# Designing an antibody Fv against a Flavobacteriaceae DUF952 domain-containing protein

Target sequence: MVLYEYMRLSDPQQWNELCNNGQIITHFASIDCKYSLYGLHKFIVEVELCITTDKIIGKKPFVETHAMEKYLGNFNIN

Starting Fv: VH: QITLKESGPTLVKPTQTLTLTCTFSGFDLSEPFEQVSWIRQPPGKALEWLALINGGDSKYNNPSLKSRLTVTKDTSKNQVVLTMTNMDPVDTATYYCARFHQGSSKFYWGQGTLVTVSS VL: DIQMTQSPSSLSTSVGDRVTITCRASQGISNFLAWYQQKPGKAPKLLIYEASTLESGVASRFSGSGSGTDFTFTISSLQPEDVATYFCQQSYSNRLTFGQGTKLEIK

Modelled complex:
């Protein structure tokens, strides 16, 4: 599955795909936010979580290295 | 605060079906990344993972036991139910339910319930 | 499928001694490893998650290190209340697996 096909899935289908086939890469936390980064097929999904409740705020799939810059310093891809 | 509690019979006869209920609070098992697992520990032995169910209704059973195990959930009651058929004395163990969150990688355990299988 | 091999299977040592327990994964799991303490008849208690992060309310004599396949759990100075079984658990895969445990006793 490529990124375009994933983005055409319904929101519940996207979550199901991520939960079943996603591979955790790293967790990142700052003072007011928390992110978890997943490898999925040939792309990456960034999930934002509430720092105090772990409630999901949203997800962002992407393939571009520029979007990874915020994870430099605490991140070891591959 | 996340809590889980196992309930069900403490004594089961060989060949009977065991039904255990996990009642939980502090999370919603209809949400993505939420999982509840069943894990058992025979007296003095290692932990054995049995089954899980997640927020998307995906299920996985331990392959060595999969024909004997059924896991279901009722998110309106905050419950997960494990059914295990054809119980045998070797199935005597403490049975735990536990919550795992894929986003935080945190695992929270119930108290456990000892199930003894004997005549 | 990720096997967790824990060493030693049992350990007997003295109050005040440094205790070291190791856990090896059958494949790379990054830092997605937790350490638990379990006393007889009790549920496991989380001590350390993400290989080295101490859980809230856990004594500072407990520590963890490692990444990839090799992980170490340390008690810097053994206390009488630390008599328990200790085990590791990987969370890299959704199909969670556990080390077989290390029984810790005091001489």
């Amino acid at each position: 599955m490529v990124l375009y096909e994933y983005m055409r899935l319904s929101d519940p289908q996207q979550w199901n795909e991520l939960c079943n086939n996603g591979q955790i890469i790293t967790h990142f936390a700052s003072i007011d936010c928390k992110y978890s980064l997943y490898g999925l097929h040939k792309f990456i999904v960034e999930v934002e979580l509430c720092i105090t409740t772990d409630k999901i705020i949203g997800k962002k799939p992407f393939v571009e290295t520029h979007a990874m810059e915020k994870y430099l310093g605490n991140f070891n891809i591959n | 605060q996340i809590t889980l509690k196992e309930s069900g019979p403490t004594l089961v006869k060989p060949t009977q079906t065991l039904t255990l209920t996990c009642t939980f609070s502090g999370f919603d098992l209809s949400e993505p990344f939420e999982q509840v697992s069943w894990i058992r520990q025979p007296p003095g032995k290692a932990l054995e993972w049995l089954a899980l169910i997640n927020g998307g209704d995906s299920k996985y059973n331990n392959p060595s036991l999969k024909s004997r195990l059924t896991v279901t959930k009722d998110t309106s009651k905050n419950q997960v139910v494990l059914t295990m058929t054809n119980m045998d004395p070797v199935d005597t163990a403490t049975y735990y339910c536990a919550r795992f969150h894929q986003g935080s990688s945190k695992f929270y355990w119930g108290q456990g319930t000892l199930v003894t299988v004997s005549s | 499928d990720i096997q967790m091999t824990q060493s030693p299977s049992s350990l007997s040592t003295s109050v005040g001694d440094r205790v070291t327990i190791t856990c090896r994964a059958s494949q790379g799991i990054s830092n997605f490893l937790a350490w638990y303490q379990q006393k007889p008849g009790k549920a496991p208690k989380l001590l350390i998650y993400e290989a080295s992060t101490l859980e809230s309310g856990v004594a500072s004599r407990f520590s963890g290190s490692g990444s990839g396949t090799d992980f170490t759990f340390t008690i810097s100075s053994l206390q009488p209340e630390d008599v328990a079984t200790y085990f590791c658990q990987q969370s890299y895969s959704n199909r969670l697996t556990f080390g077989q445990g290390t029984k810790l006793e005091i001489k």

The site spans a target helix (W15 to N20), strands bearing Q23 to H27, S36, Y38, V47 and L49, and a loop bearing D54 and I56. Antibody residues are labelled heavy or light, and numbering is sequential along each chain. Nothing here is measured: structures and outcomes alike are computed. Each mutant is compared with the parent sequence, meaning the best design up to that point.

## 1. Light N94Y

Light N94, in CDR-L3, hydrogen-bonds to the backbone of target C19. What does tyrosine do here?

Prediction: The mutant is predicted to bind much more weakly. No reliable pose emerges, but the long aromatic side chain probably cannot reproduce the short amide's bond.

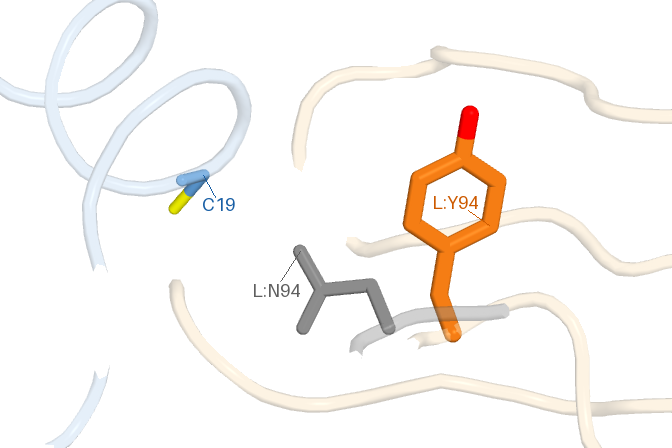
Light N94Y beside target C19, with the old side chain gray, the new one orange and the target blue. In every panel, a dashed line is a polar contact in that particular model; the discussion ignores those that don't recur across predictions.

## 2. Heavy H101N

Heavy H101, in CDR-H3, hydrogen-bonds to the backbone of target D54. How does a smaller polar residue compare?

Prediction: It ranks lower, and its contacts are uncertain. Asparagine can also donate a hydrogen bond, so the size or shape of the histidine ring may matter.

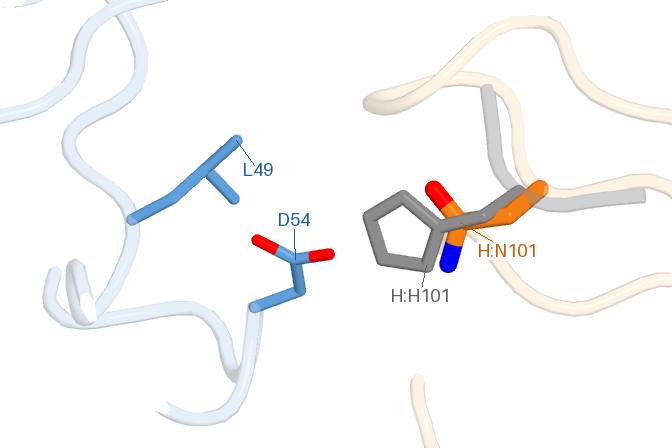
Heavy H101N with target L49 and D54.

## 3. Light F32L + light S91G

Light F32, in CDR-L1, lies against target I24, I25 and H27, while light S91, in CDR-L3, grazes I24. What follows from shrinking both?

Prediction: The pair is expected to reduce affinity sharply, and the complex cannot be modelled with confidence. Leucine may cover the strand less fully and glycine may loosen its loop, but their effects are not separated.

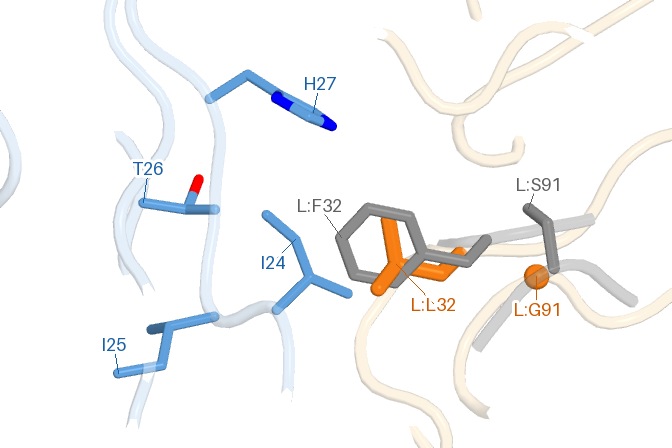
Light F32L + light S91G with target I24, I25, T26 and H27.

## 4. Heavy H101L

Leucine replaces heavy H101, the partner of the target D54 backbone. How does a branched nonpolar side chain fare?

Prediction: It underperforms in silico, with no dependable structure. Hydrophobicity alone apparently does not make up for the ring.

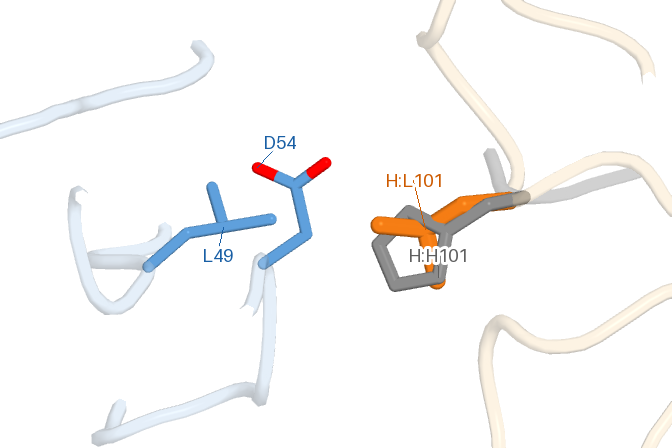
Heavy H101L with target L49 and D54.

## 5. Heavy S104Y

Heavy S104, in CDR-H3, rests against target D54 and hydrogen-bonds to it. What if its hydroxyl sits on an aromatic ring?

Prediction: The mutation is predicted to destabilize the complex severely. The new geometry is unresolved, though tyrosine plausibly overshoots the aspartate and crowds a space suited to serine.

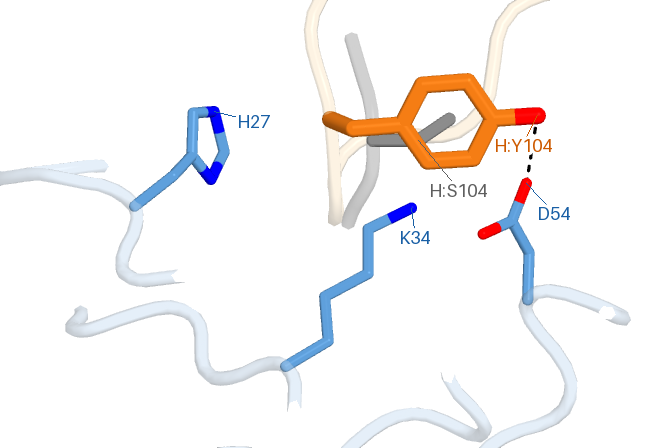
Heavy S104Y with target H27, K34 and D54.

## 6. Heavy H101L + heavy S105P

In CDR-H3, heavy H101 bonds to the target D54 backbone and heavy S105 to target H27. What happens with leucine and proline in their places?

Prediction: This mutant ranks far lower and yields no trustworthy pose. The drop exceeds that for heavy H101L alone, suggesting that proline adds a cost, perhaps by removing the hydroxyl or bending the loop.

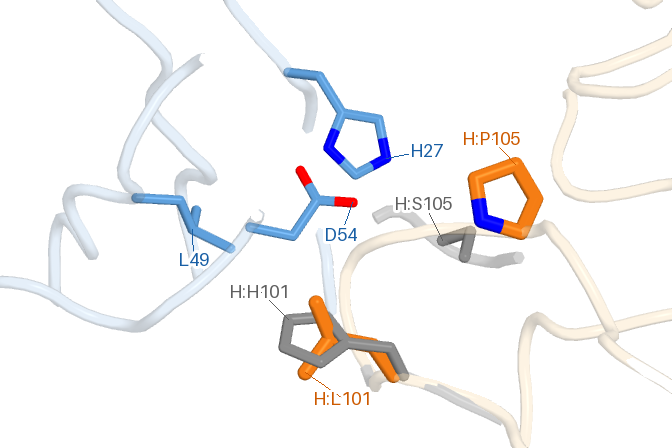
Heavy H101L + heavy S105P with target H27, L49 and D54.

## 7. Heavy F33Y

Heavy F33, in CDR-H1, nestles among target W15, L18, C19, Y38, V47 and I56. What is the effect of adding a hydroxyl?

Prediction: The mutant is predicted to bind far more weakly, and its placement is uncertain. This largely nonpolar pocket probably lacks the room or the bonding partner that a buried hydroxyl needs.

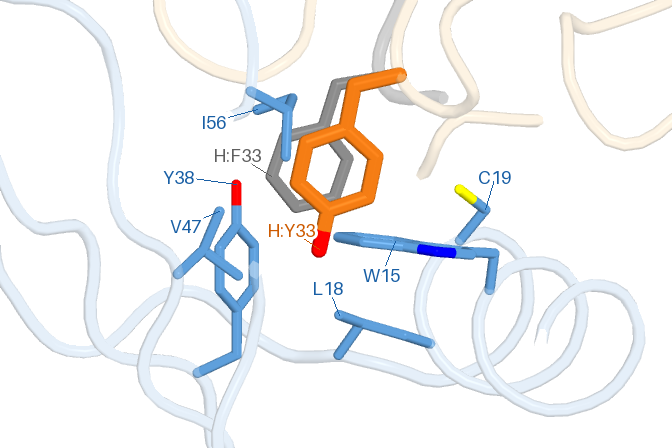
Heavy F33Y with target W15, L18, C19, Y38, V47 and I56.

## 8. Heavy H101K + light E50S

Heavy H101 bonds to the target D54 backbone, and light E50, in CDR-L2, brushes target H27. How does this shift toward positive charge turn out?

Prediction: It underperforms badly in silico, leaving no clear contacts to interpret. A nearby aspartate does not guarantee lysine a salt bridge, though either mutation could be responsible.

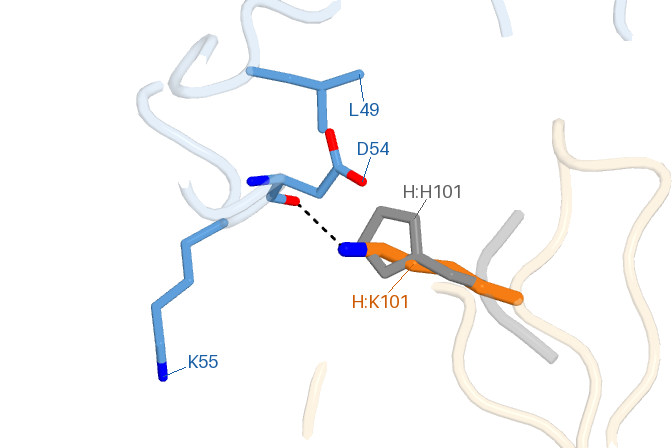
Heavy H101K with target L49, D54 and K55.

## 9. Heavy K106R

Heavy K106, in CDR-H3, has no persistent contact with the target. What comes of exchanging one positive side chain for another?

Prediction: The mutant ranks higher and becomes the parent sequence. Arginine makes no lasting target contact at this stage either, so its contacts do not explain the gain.

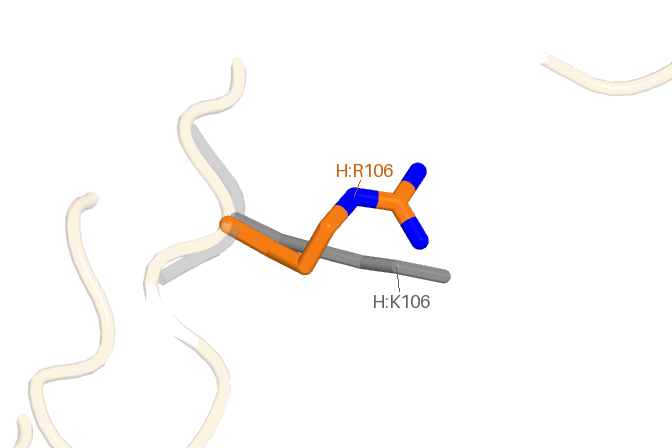
Heavy K106R, with no target residue near enough to draw.

## 10. Heavy P32Y + heavy H101V

Heavy P32, in CDR-H1, sits against target W15 and I56, and heavy H101 now leans on target L49. How do tyrosine and valine compare?

Prediction: Together they are expected to reduce affinity greatly, and no convincing pose results. Tyrosine may crowd the target helix, or valine may be too short to replace the histidine ring.

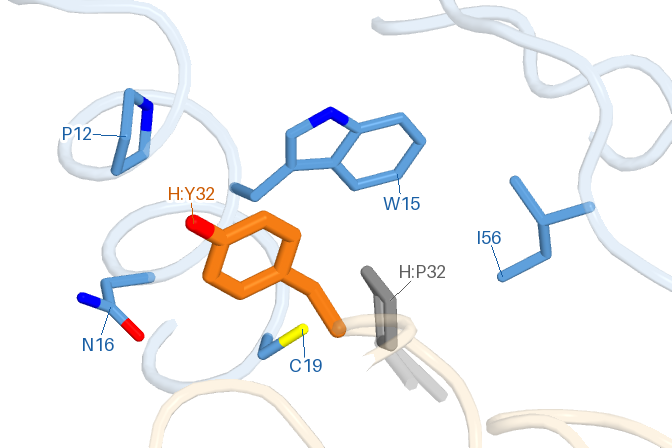
Heavy P32Y with target P12, W15, N16, C19 and I56.

## 11. Heavy G103P + light N31K

Heavy G103, in CDR-H3, hydrogen-bonds through its backbone to target H27 and S36. Light N31, in CDR-L1, has no regular target partner. What do proline and lysine change?

Prediction: The mutant is predicted to bind more tightly, and both mutations join the parent sequence. Heavy P103 keeps the backbone bonds and adds packing against target L49, while light K31 only skims target T26 and H27.

Neighbours shift too. Heavy Q102 trades its bond to the target C19 backbone for packing against I24 and Y38 and a side-chain bond to Y38. Heavy P32 loses target I56, and heavy F33 loses target V47. Proline may stiffen the loop in a useful shape, but lysine could also contribute.

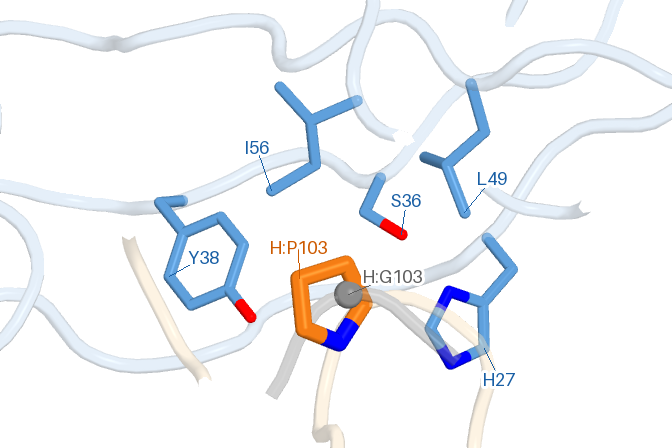
Heavy G103P with target H27, S36, Y38, L49 and I56.

## 12. Heavy S58G + light Y92F

Heavy S58, in CDR-H2, hydrogen-bonds to target N20. Light Y92, in CDR-L3, meets target Q23 through packing and a backbone hydrogen bond. What happens when both lose their hydroxyls?

Prediction: The pair is predicted to stabilize the complex and is carried forward. Light F92 holds target Q23 as before. Heavy G58 only grazes target N16 and N20, but adjacent heavy D57 now hydrogen-bonds to both and also reaches N16 with its backbone. Glycine may let that aspartate settle against the helix, although neither mutation is tested alone.

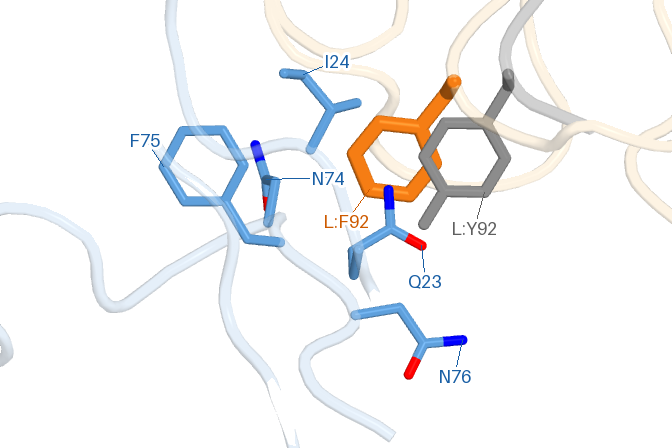
Light Y92F with target Q23, I24, N74, F75 and N76.

## 13. Light F92R + light N94Y

Light F92 lies against target Q23 and bonds to it through the main chain, while light N94 bonds to the target C19 backbone. How do arginine and tyrosine fare?

Prediction: They rank far lower. Light R92 still contacts target Q23 but exchanges that hydrogen bond for one to the I24 backbone. Light Y94 loses the target C19 bond and merely brushes N20. A salt bridge between heavy R106 and target D54, present by now in the parent sequence, also disappears. Mutant 1 suggests that tyrosine accounts for at least part of the loss.

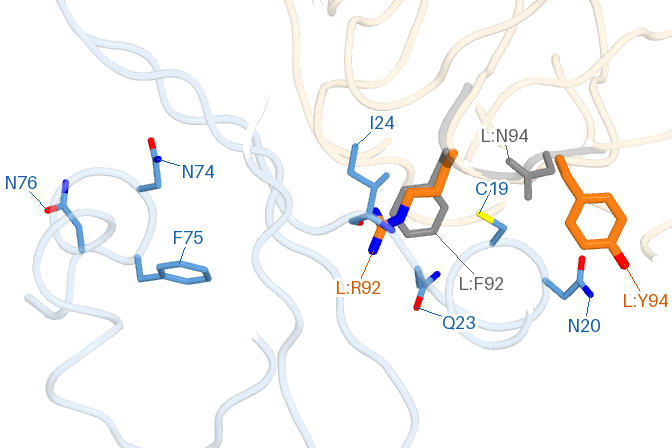
Light F92R + light N94Y with target residues including C19, N20, Q23 and I24.

## 14. Heavy H101F

In the current parent sequence, heavy H101 rests on target I56. What does a nonpolar ring do here?

Prediction: It ranks about the same, so histidine stays. Heavy F101 contacts target L49 as well as I56, but heavy P103 loses its packing against target Y38 and heavy R106 its salt bridge to D54. These changes may cancel. A flat ring seems more important than polarity here, though the earlier substitutions have different parent sequences.

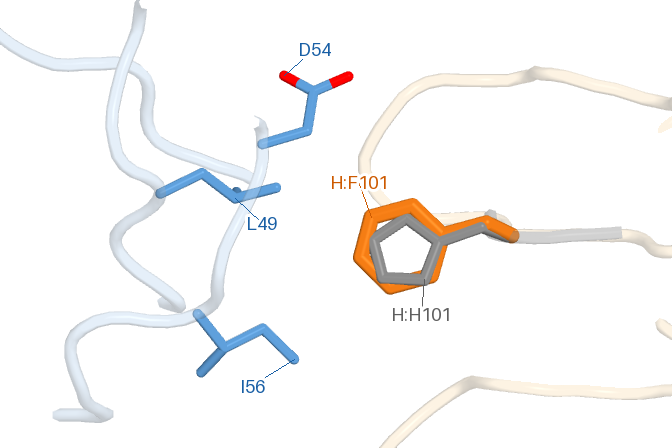
Heavy H101F with target L49, D54 and I56.

## 15. Heavy G58I + light F32L

Heavy G58 skims target N16 and N20, and light F32 covers target I24 through H27. What results from branched nonpolar residues at both positions?

Prediction: The mutant is predicted to bind more weakly. Heavy I58 presses against target N20, but heavy D57 loses its bonds to N16 and N20. Light L32 retains target I24 and H27 while giving up I25 and T26. Either loss could explain the decline.

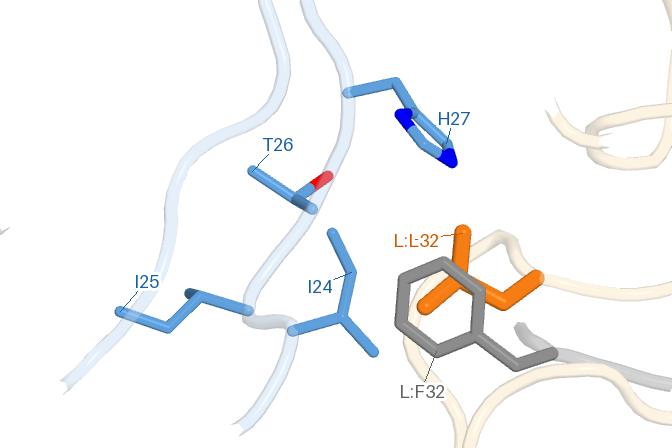
Light F32L with target I24, I25, T26 and H27.

## The resulting design

The best design is mutant 12, which carries heavy S58G + G103P + K106R and light N31K + Y92F. It ranks far higher than the starting Fv, and its interface is modelled with confidence.

Final Fv: VH: QITLKESGPTLVKPTQTLTLTCTFSGFDLSEPFEQVSWIRQPPGKALEWLALINGGDGKYNNPSLKSRLTVTKDTSKNQVVLTMTNMDPVDTATYYCARFHQPSSRFYWGQGTLVTVSS VL: DIQMTQSPSSLSTSVGDRVTITCRASQGISKFLAWYQQKPGKAPKLLIYEASTLESGVASRFSGSGSGTDFTFTISSLQPEDVATYFCQQSFSNRLTFGQGTKLEIK

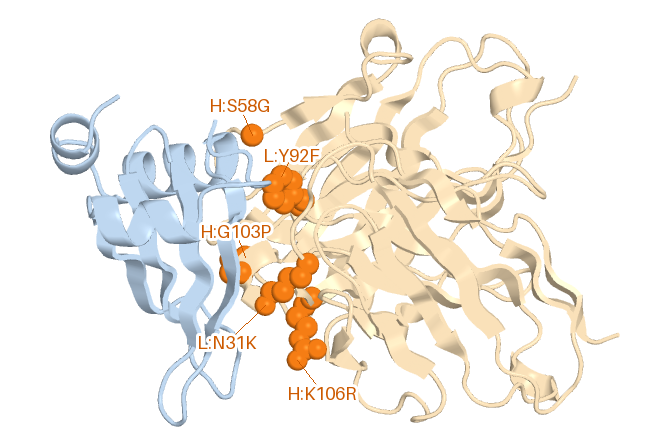
The final complex, with the target pale blue, the Fv pale orange and side chains that differ from the start as orange spheres.

## What this target wants from a binder

The predictions favor phenylalanine at heavy 33, in the nonpolar pocket around target W15, and at light 32, across target I24 to H27. Light F92 suits target Q23, and a flat ring, histidine or phenylalanine, suits heavy 101.

In CDR-H3, they favor heavy Q102 against target Y38, heavy P103 with its backbone bonded to target H27 and S36, small serines at heavy 104 and 105, and heavy R106 near target D54. Along the target helix, they favor the short polar side chains of heavy N54, heavy D57 and light N94, with glycine at heavy 58. Support for heavy P103 and G58 comes only from their pairings with light K31 and F92, respectively.

The predictions disfavor tyrosine at heavy 33, heavy 104 or light 94, and asparagine or leucine at heavy 101. On the less direct evidence of paired mutations, they also argue against leucine at light 32, proline at heavy 105 and added bulk at heavy 32 or 58.